# Fitting a minibinder to an isochorismatase-like protein

A site built mostly from loops poses a mixed chemical problem: nonpolar side chains, exposed backbone and charged groups lie side by side, and a binder must compensate for the water it displaces from the polar ones. Here the target is an isochorismatase-like domain-containing protein from Pseudomonadota, and the binder has 68 residues. All structures and binding outcomes are computed, and none comes from measurement.

Target sequence: MSNRAIIVIDLQNEYWPGGNLPLEGIDAAAANAARVIAHGRENGDLIVNIRHEMPGAPVFVPGSVGVEINKSVAPAQGEPVITKNFPNSFRETSLKDLLDEKGIGEVIVVGAMSHMCVDATVRAANDFGYTTTTIHDACATRELEFNGATVPAAHVQTAMMSALAFFYGEVISTDAFIAR

Starting binder: GPPDPSQIPPRYYLDAHRALFPGEEHIDLIIEFLERLLAGLAERDDPADADVVRQARRALAEKRRRRQ

This is the structural model for those sequences.
Amino acid sequence: MSNRAIIVIDLQNEYWPGGNLPLEGIDAAAANAARVIAHGRENGDLIVNIRHEMPGAPVFVPGSVGVEINKSVAPAQGEPVITKNFPNSFRETSLKDLLDEKGIGEVIVVGAMSHMCVDATVRAANDFGYTTTTIHDACATRELEFNGATVPAAHVQTAMMSALAFFYGEVISTDAFIAR
Amino acid sequence: GPPDPSQIPPRYYLDAHRALFPGEEHIDLIIEFLERLLAGLAERDDPADADVVRQARRALAEKRRRRQ
Repeated sequence: MSNRAIIVIDLQNEYWPGGNLPLEGIDAAAANAARVIAHGRENGDLIVNIRHEMPGAPVFVPGSVGVEINKSVAPAQGEPVITKNFPNSFRETSLKDLLDEKGIGEVIVVGAMSHMCVDATVRAANDFGYTTTTIHDACATRELEFNGATVPAAHVQTAMMSALAFFYGEVISTDAFIAR
Repeated sequence: GPPDPSQIPPRYYLDAHRALFPGEEHIDLIIEFLERLLAGLAERDDPADADVVRQARRALAEKRRRRQ
């Protein structure tokens, strides 16, 4: 039916309060992601859940509560869950095979973190030739540090979304996505 | 299928500690990450890891100093 997929990246308990890597704004981003997912389900879109694991690290520990997808965006029965160990969701996973088997031409991205797994995945999807759309207010990130300078999470978000909008597809709000 | 963890290059974990962990407010977690990385590299005992080992040791020493 639909040639569109919603890729839900790493909305896992590590990023919530009580996890090892809590993100500011994660609840608001996840609430918007849930709206995107619900809209996608209504339209017959493929919903693909990406779950990050870091075997051997003290975060994203396989089998821990931290790696579980947060209940606010829990996968429905029959919706694929793909585990990855790298930021790029295509790297050494079945994601591309799945999208191609389902005849997907358009990829909608939500999740965390905007500067890392979202960024890497959107760019990879676009380079593979999918039409890509990033739902910016359904993504969350954190402050960054480089050479002693700190960049607030809000500025990281703006910079990363601006960069994606340059050559890597549309970057729109949840409301704009749903209104289409 | 799921990725094979044994195929993950050690340099990826070194780079990941910088990218995934928050700044100084999570310094204990960063130190634990670096300690686990070095333990795994020692177990491998692979000459090709020499640069990663050196960089991880330097990072660990620096983080330990900053925690004090």

Each candidate is made from, and compared with, the best binder so far, called the incumbent. Mutations always refer to the binder.

## 1. Pro3 to Met

If Pro3 were changed to Met, would binding suffer?

Prediction: No, it would hold steady. This loop proline rests against target Thr83, Lys84 and Asn85, while methionine reaches only Asn85. Binder Ile8 also leaves target Phe86, apparently at little cost. The starting design stays.

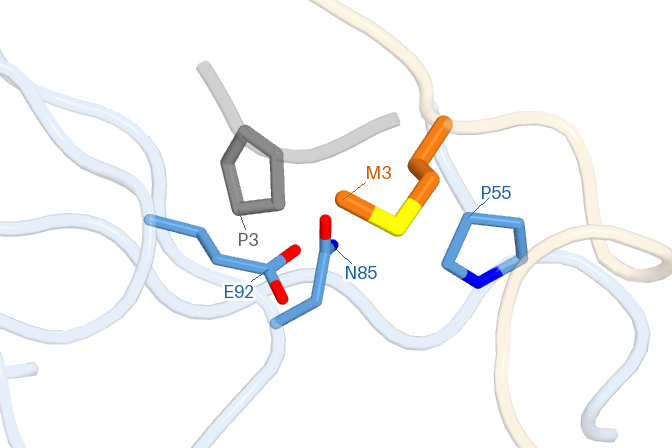
Pro3 to Met near target Pro55, Asn85 and Glu92, with the old binder overlaid on the new pose (old side chain gray, new orange, target blue). Here and below, any dashes link polar atoms that lie close in one sampled model; only those that persist from model to model count as bonds in the text.

## 2. Glu25 to Arg, His26 to Asn

What effect do Glu25 to Arg and His26 to Asn have on binding?

Prediction: None. Arginine turns a like-charge approach to target Glu143 into a salt bridge, and loop position 26 grazes target Arg142 instead of Asn20. The better charge match brings no net gain, and neither mutation is kept.

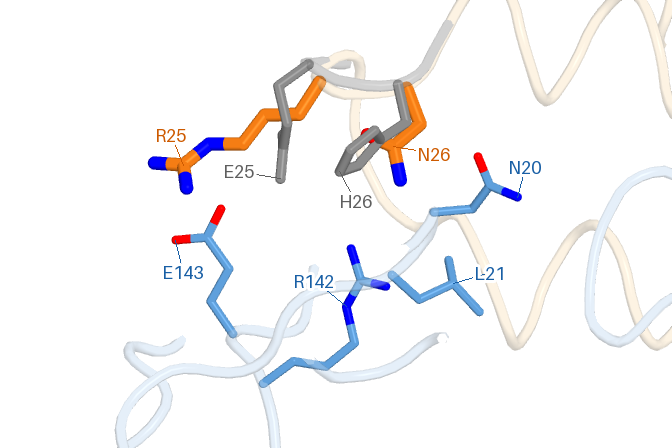
Glu25 to Arg and His26 to Asn, with target Asn20, Leu21, Arg142 and Glu143.

## 3. Ala16 to Trp

Is Ala16 to Trp expected to enhance or reduce affinity?

Prediction: Neither. In the first helix, alanine only brushes target Met54, whereas tryptophan lies against His52, Met54, Pro87 and Met116. Binder Leu20 loses its contact with target Met54, which may offset the gain. The incumbent stands.

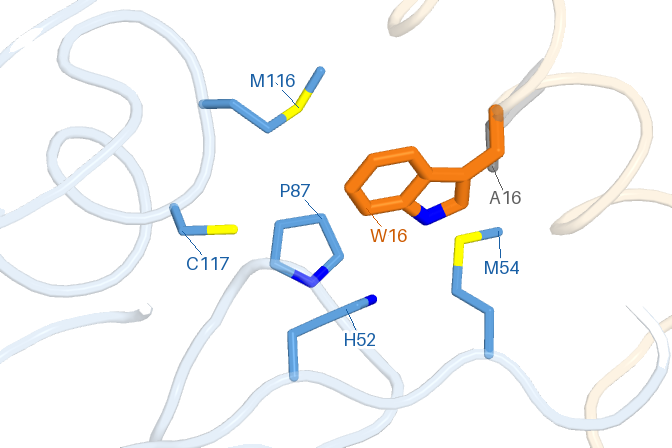
Ala16 to Trp, with target His52, Met54, Pro87, Met116 and Cys117.

## 4. Pro22 to Asp

Is the Pro22 to Asp candidate going to bind worse?

Prediction: No, about equally. The loop gives up contact with target Arg142 and places a negative charge near target Glu145. Water may screen the repulsion. Proline stays.

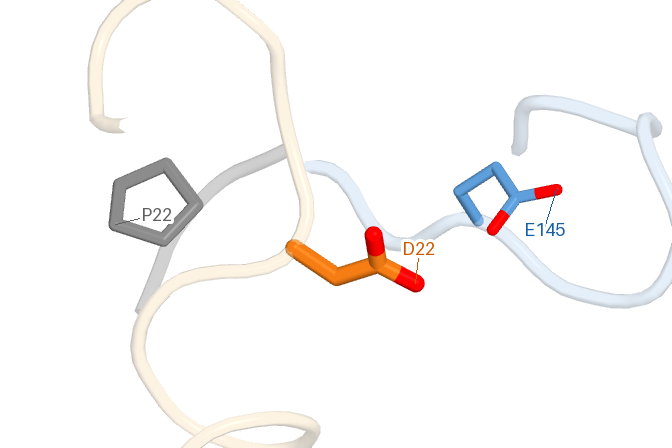
Pro22 to Asp near target Glu145, with the old binder overlaid on the new pose.

## 5. Pro5 to Lys, Phe21 to Leu

Is complex formation favored or disfavored by Pro5 to Lys with Phe21 to Leu?

Prediction: Neither. Lysine drops proline's contact with target Pro55, and the smaller leucine keeps target Leu21 but loses Val59. Beyond these two loop positions, binder Pro3 leaves target Asn85, while binder Glu25 gains a possibly compensating salt bridge with target Arg142. The incumbent is unchanged.

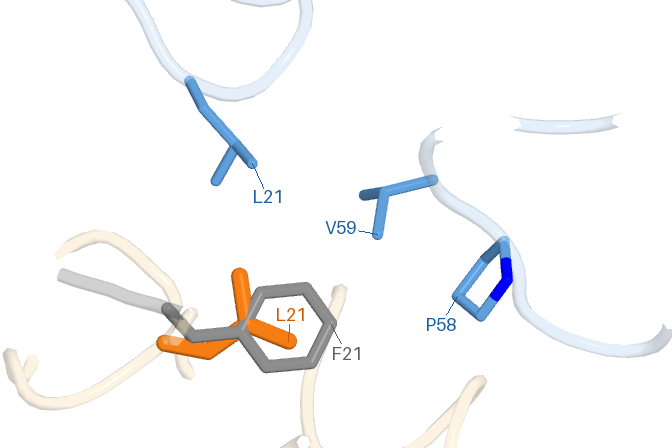
Phe21 to Leu, with target Leu21, Pro58 and Val59.

## 6. Ile8 to Leu, Tyr13 to Val

Would binding suffer with Ile8 to Leu and Tyr13 to Val?

Prediction: Yes, it would. In the incumbent, loop residue Ile8 touches target Asn85 and Phe86, while Tyr13 in the first helix meets target Met54 and hydrogen-bonds to the Pro55 backbone. Valine's side chain cannot make that bond, but the candidate has no reliable bound model, so the cause is uncertain. Both mutations are dropped.

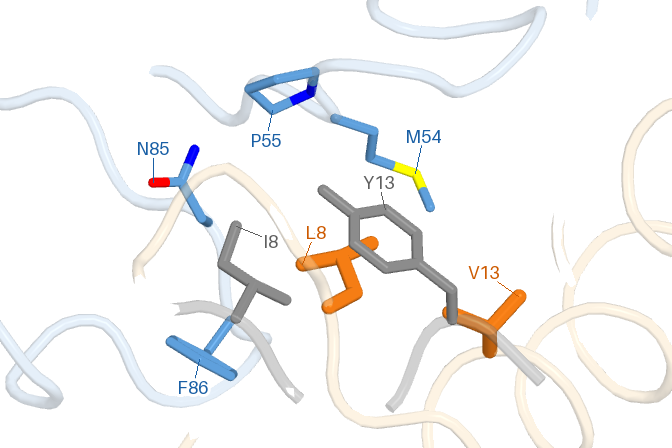
Ile8 to Leu and Tyr13 to Val, with target Met54, Pro55, Asn85 and Phe86.

## 7. Leu29 to Val, Arg36 to Phe

What verdict describes the binding consequence of Leu29 to Val with Arg36 to Phe?

Prediction: Decline. From the second helix, Leu29 covers target Asn20, Pro58 and Val59, while binder Arg36 lies along target Ala57 and Pro58, hydrogen-bonding to the Ala57 backbone. Valine's shorter reach or phenylalanine's rigid ring may spoil this fit, though the candidate's placement is uncertain. It is set aside.

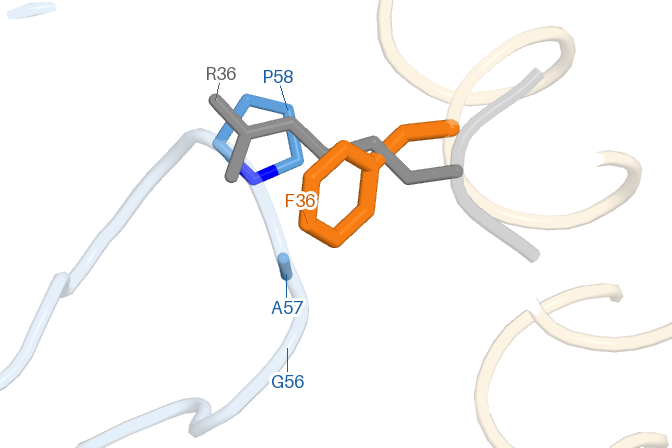
Arg36 to Phe, with target Gly56, Ala57 and Pro58.

## 8. Glu32 to Asp

Should Glu32 to Asp raise or lower affinity?

Prediction: Neither. The shorter acid still reaches target Pro58 from the second helix. Binder Arg36 loses its hydrogen bond to target Ala57, suggesting that this bond is dispensable. Glutamate stays.

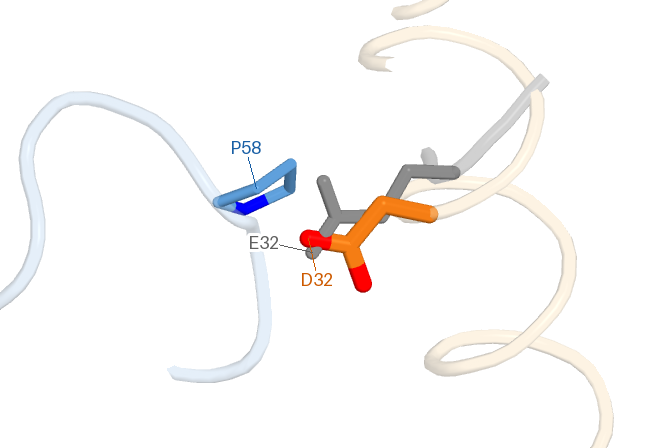
Glu32 to Asp beside target Pro58.

## 9. Glu32 to Ile, Arg36 to Val

Will a candidate with Glu32 to Ile and Arg36 to Val bind worse?

Prediction: Yes, worse. Both original side chains lean on target Pro58, and no dependable pose emerges for their replacements. Beta-branched residues have less reach and suit helices less well, either of which could matter. The incumbent remains.

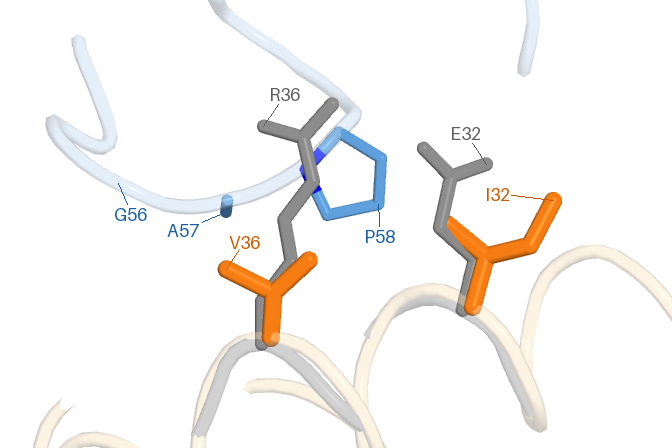
Glu32 to Ile and Arg36 to Val, overlaid on the earlier pose, with target Gly56, Ala57 and Pro58.

## 10. Ile8 to Phe, Ala16 to Trp

Do Ile8 to Phe and Ala16 to Trp favor or disfavor the complex?

Prediction: They favor it. Phenylalanine keeps target Asn85 and Phe86 and adds Pro55. Tryptophan spans target His52, Met54, Phe86, Pro87 and Met116 and hydrogen-bonds to the Asn85 backbone. Binder Gln7 gains target Pro55, while binder Pro3, Pro5 and Pro9 shed contacts.

Trp16 alone is neutral in candidate 3, so the gain may come from Phe8 or from the two aromatics working together. This candidate becomes the incumbent.

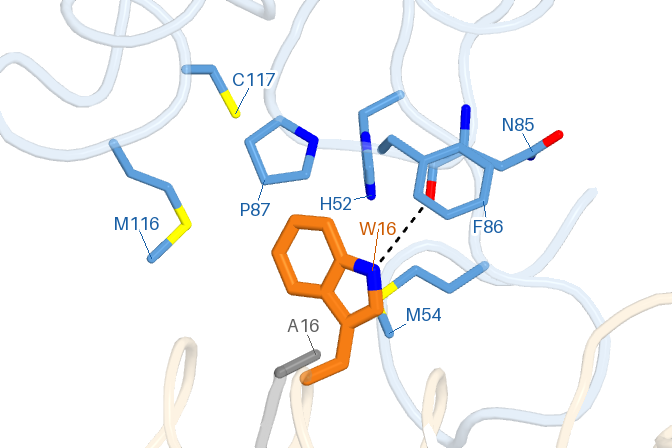
Ala16 to Trp, with target His52, Met54, Asn85, Phe86, Pro87, Met116 and Cys117.

## 11. Glu25 to Arg, Ile30 to Gly

If Glu25 to Arg and Ile30 to Gly were made, would binding suffer?

Prediction: No, it would improve greatly. Position 25 trades a salt bridge with target Arg142 for packing and a salt bridge with target Glu143, although Arg142 is now a nearby like charge. Binder Pro22 leaves target Arg142. Position 30, in the second helix, has no lasting target contact before or after.

Arg25 forms the same bridge in candidate 2 without benefit, so the contacts do not explain so large a gain. Both mutations are carried forward.

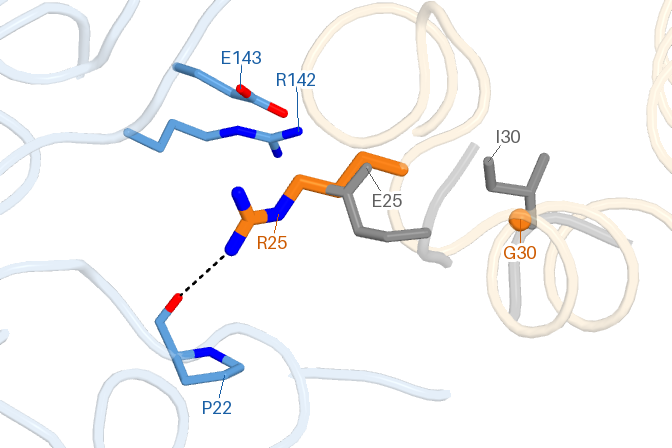
Glu25 to Arg and Ile30 to Gly, with target Pro22, Arg142 and Glu143.

## 12. Pro3 to Gln, Phe33 to Glu

Briefly, what happens to binding with Pro3 to Gln and Phe33 to Glu?

Prediction: A steep decline. The incumbent's Pro3 touches target Gly56, and its Phe33, in the second helix, covers target Met54, Ala57 and Pro58. The candidate cannot be placed reliably. Swapping a ring for a charge on that nonpolar patch is the likelier cause, though it is not tested alone. Neither mutation is kept.

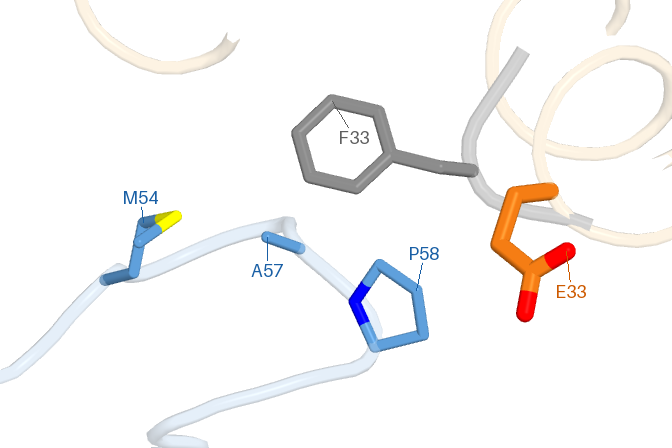
Phe33 to Glu, overlaid on the earlier pose, with target Met54, Ala57 and Pro58.

## 13. Asp4 to Glu

Is Asp4 to Glu expected to strengthen or weaken binding?

Prediction: Neither. The loop aspartate only skims target Gly56, and glutamate keeps the charge without any persistent contact. Binder Pro3 also leaves target Gly56, suggesting that this edge contributes little. Aspartate stays.

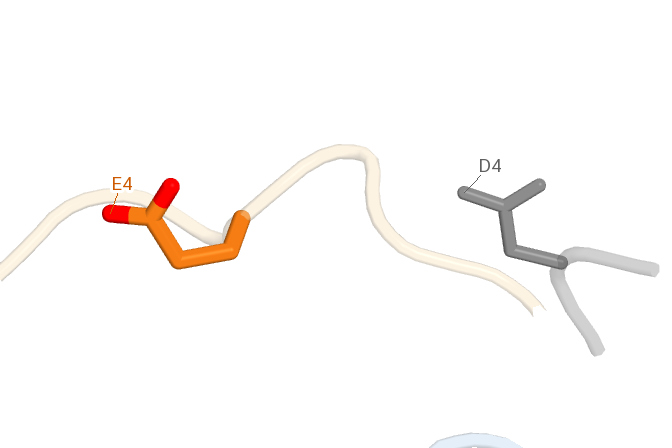
Asp4 to Glu, with the old binder overlaid on the new pose and no target residue close enough to draw.

## 14. Leu20 to Phe, Glu24 to Asp

Is binding going to be worse with Leu20 to Phe and Glu24 to Asp?

Prediction: Yes, worse. In the first helix, phenylalanine retains leucine's contacts with target Leu21 and Met54 and its backbone hydrogen bond to Arg142, and adds target Phe60 and Met113. Loop position 24 loses a faint contact with target Glu145. The contacts give no clear explanation, though the ring may crowd the site. The incumbent stands.

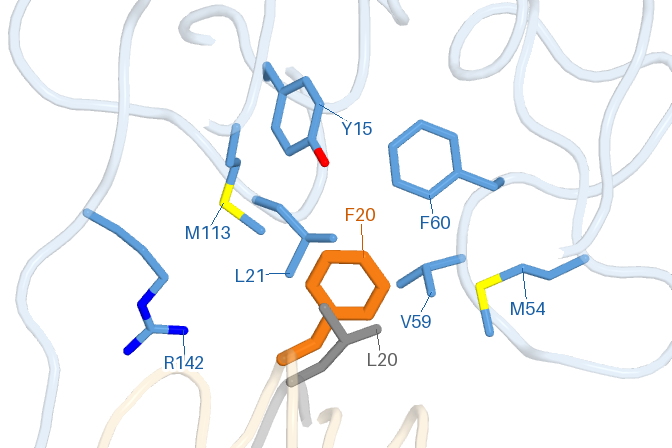
Leu20 to Phe, with target residues including Leu21, Met54, Phe60, Met113 and Arg142.

## 15. Pro5 to Phe

Is complex formation favored or disfavored by Pro5 to Phe?

Prediction: Favored. Neither residue holds a steady target contact here. Binder Gln7 leaves target Pro55, and binder Arg25 loses its salt bridge to target Glu143, so contacts do not account for the gain. Removing proline may let the loop settle differently. The mutation is kept.

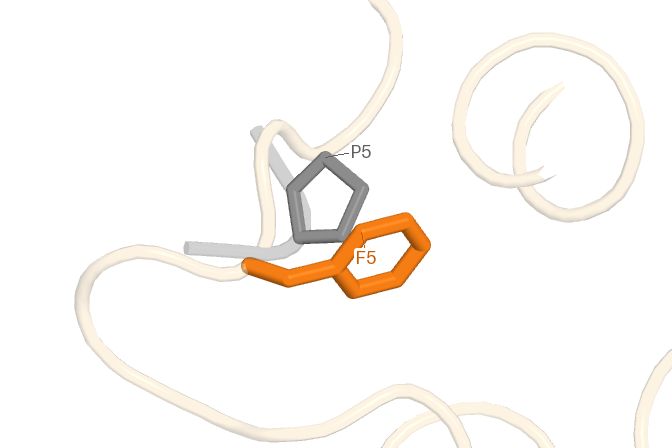
Pro5 to Phe, with no target residue close enough to draw.

## What does this target want from a binder?

Candidate 15 is the best overall and is predicted to bind far better than the start, with a confidently modelled interface. It carries Pro5 to Phe, Ile8 to Phe, Ala16 to Trp, Glu25 to Arg and Ile30 to Gly.

Final binder: GPPDFSQFPPRYYLDWHRALFPGERHIDLGIEFLERLLAGLAERDDPADADVVRQARRALAEKRRRRQ

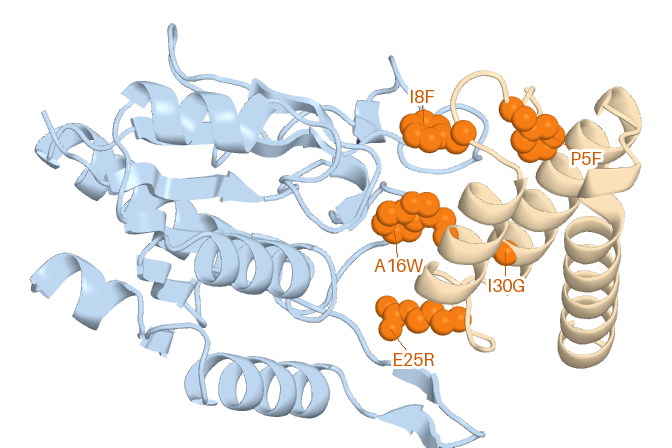
The final complex, with the target pale blue, the binder pale orange and side chains that differ from the start as orange spheres.

The predictions favor aromatic coverage of the target's Met54 and Phe86 loops by binder Phe8, Tyr12, Tyr13 and Trp16, with the tyrosines and tryptophan also hydrogen-bonding to target backbone. Around target Pro58, they favor nonpolar Leu29 and Phe33 on the binder, flanked by an acid at 32 and a long arginine at 36. Binder Leu20 suits target Leu21 and Met54. Binder Phe5 and the pairing of Arg25 with Gly30 are also favored, for unclear reasons.

The cautions all come from paired mutations, so they are tentative: avoid charge at binder position 33, beta-branched replacements at 13, 29, 32 and 36, and phenylalanine at 20 or 36. Extra contacts or a new salt bridge do not by themselves ensure better predicted binding.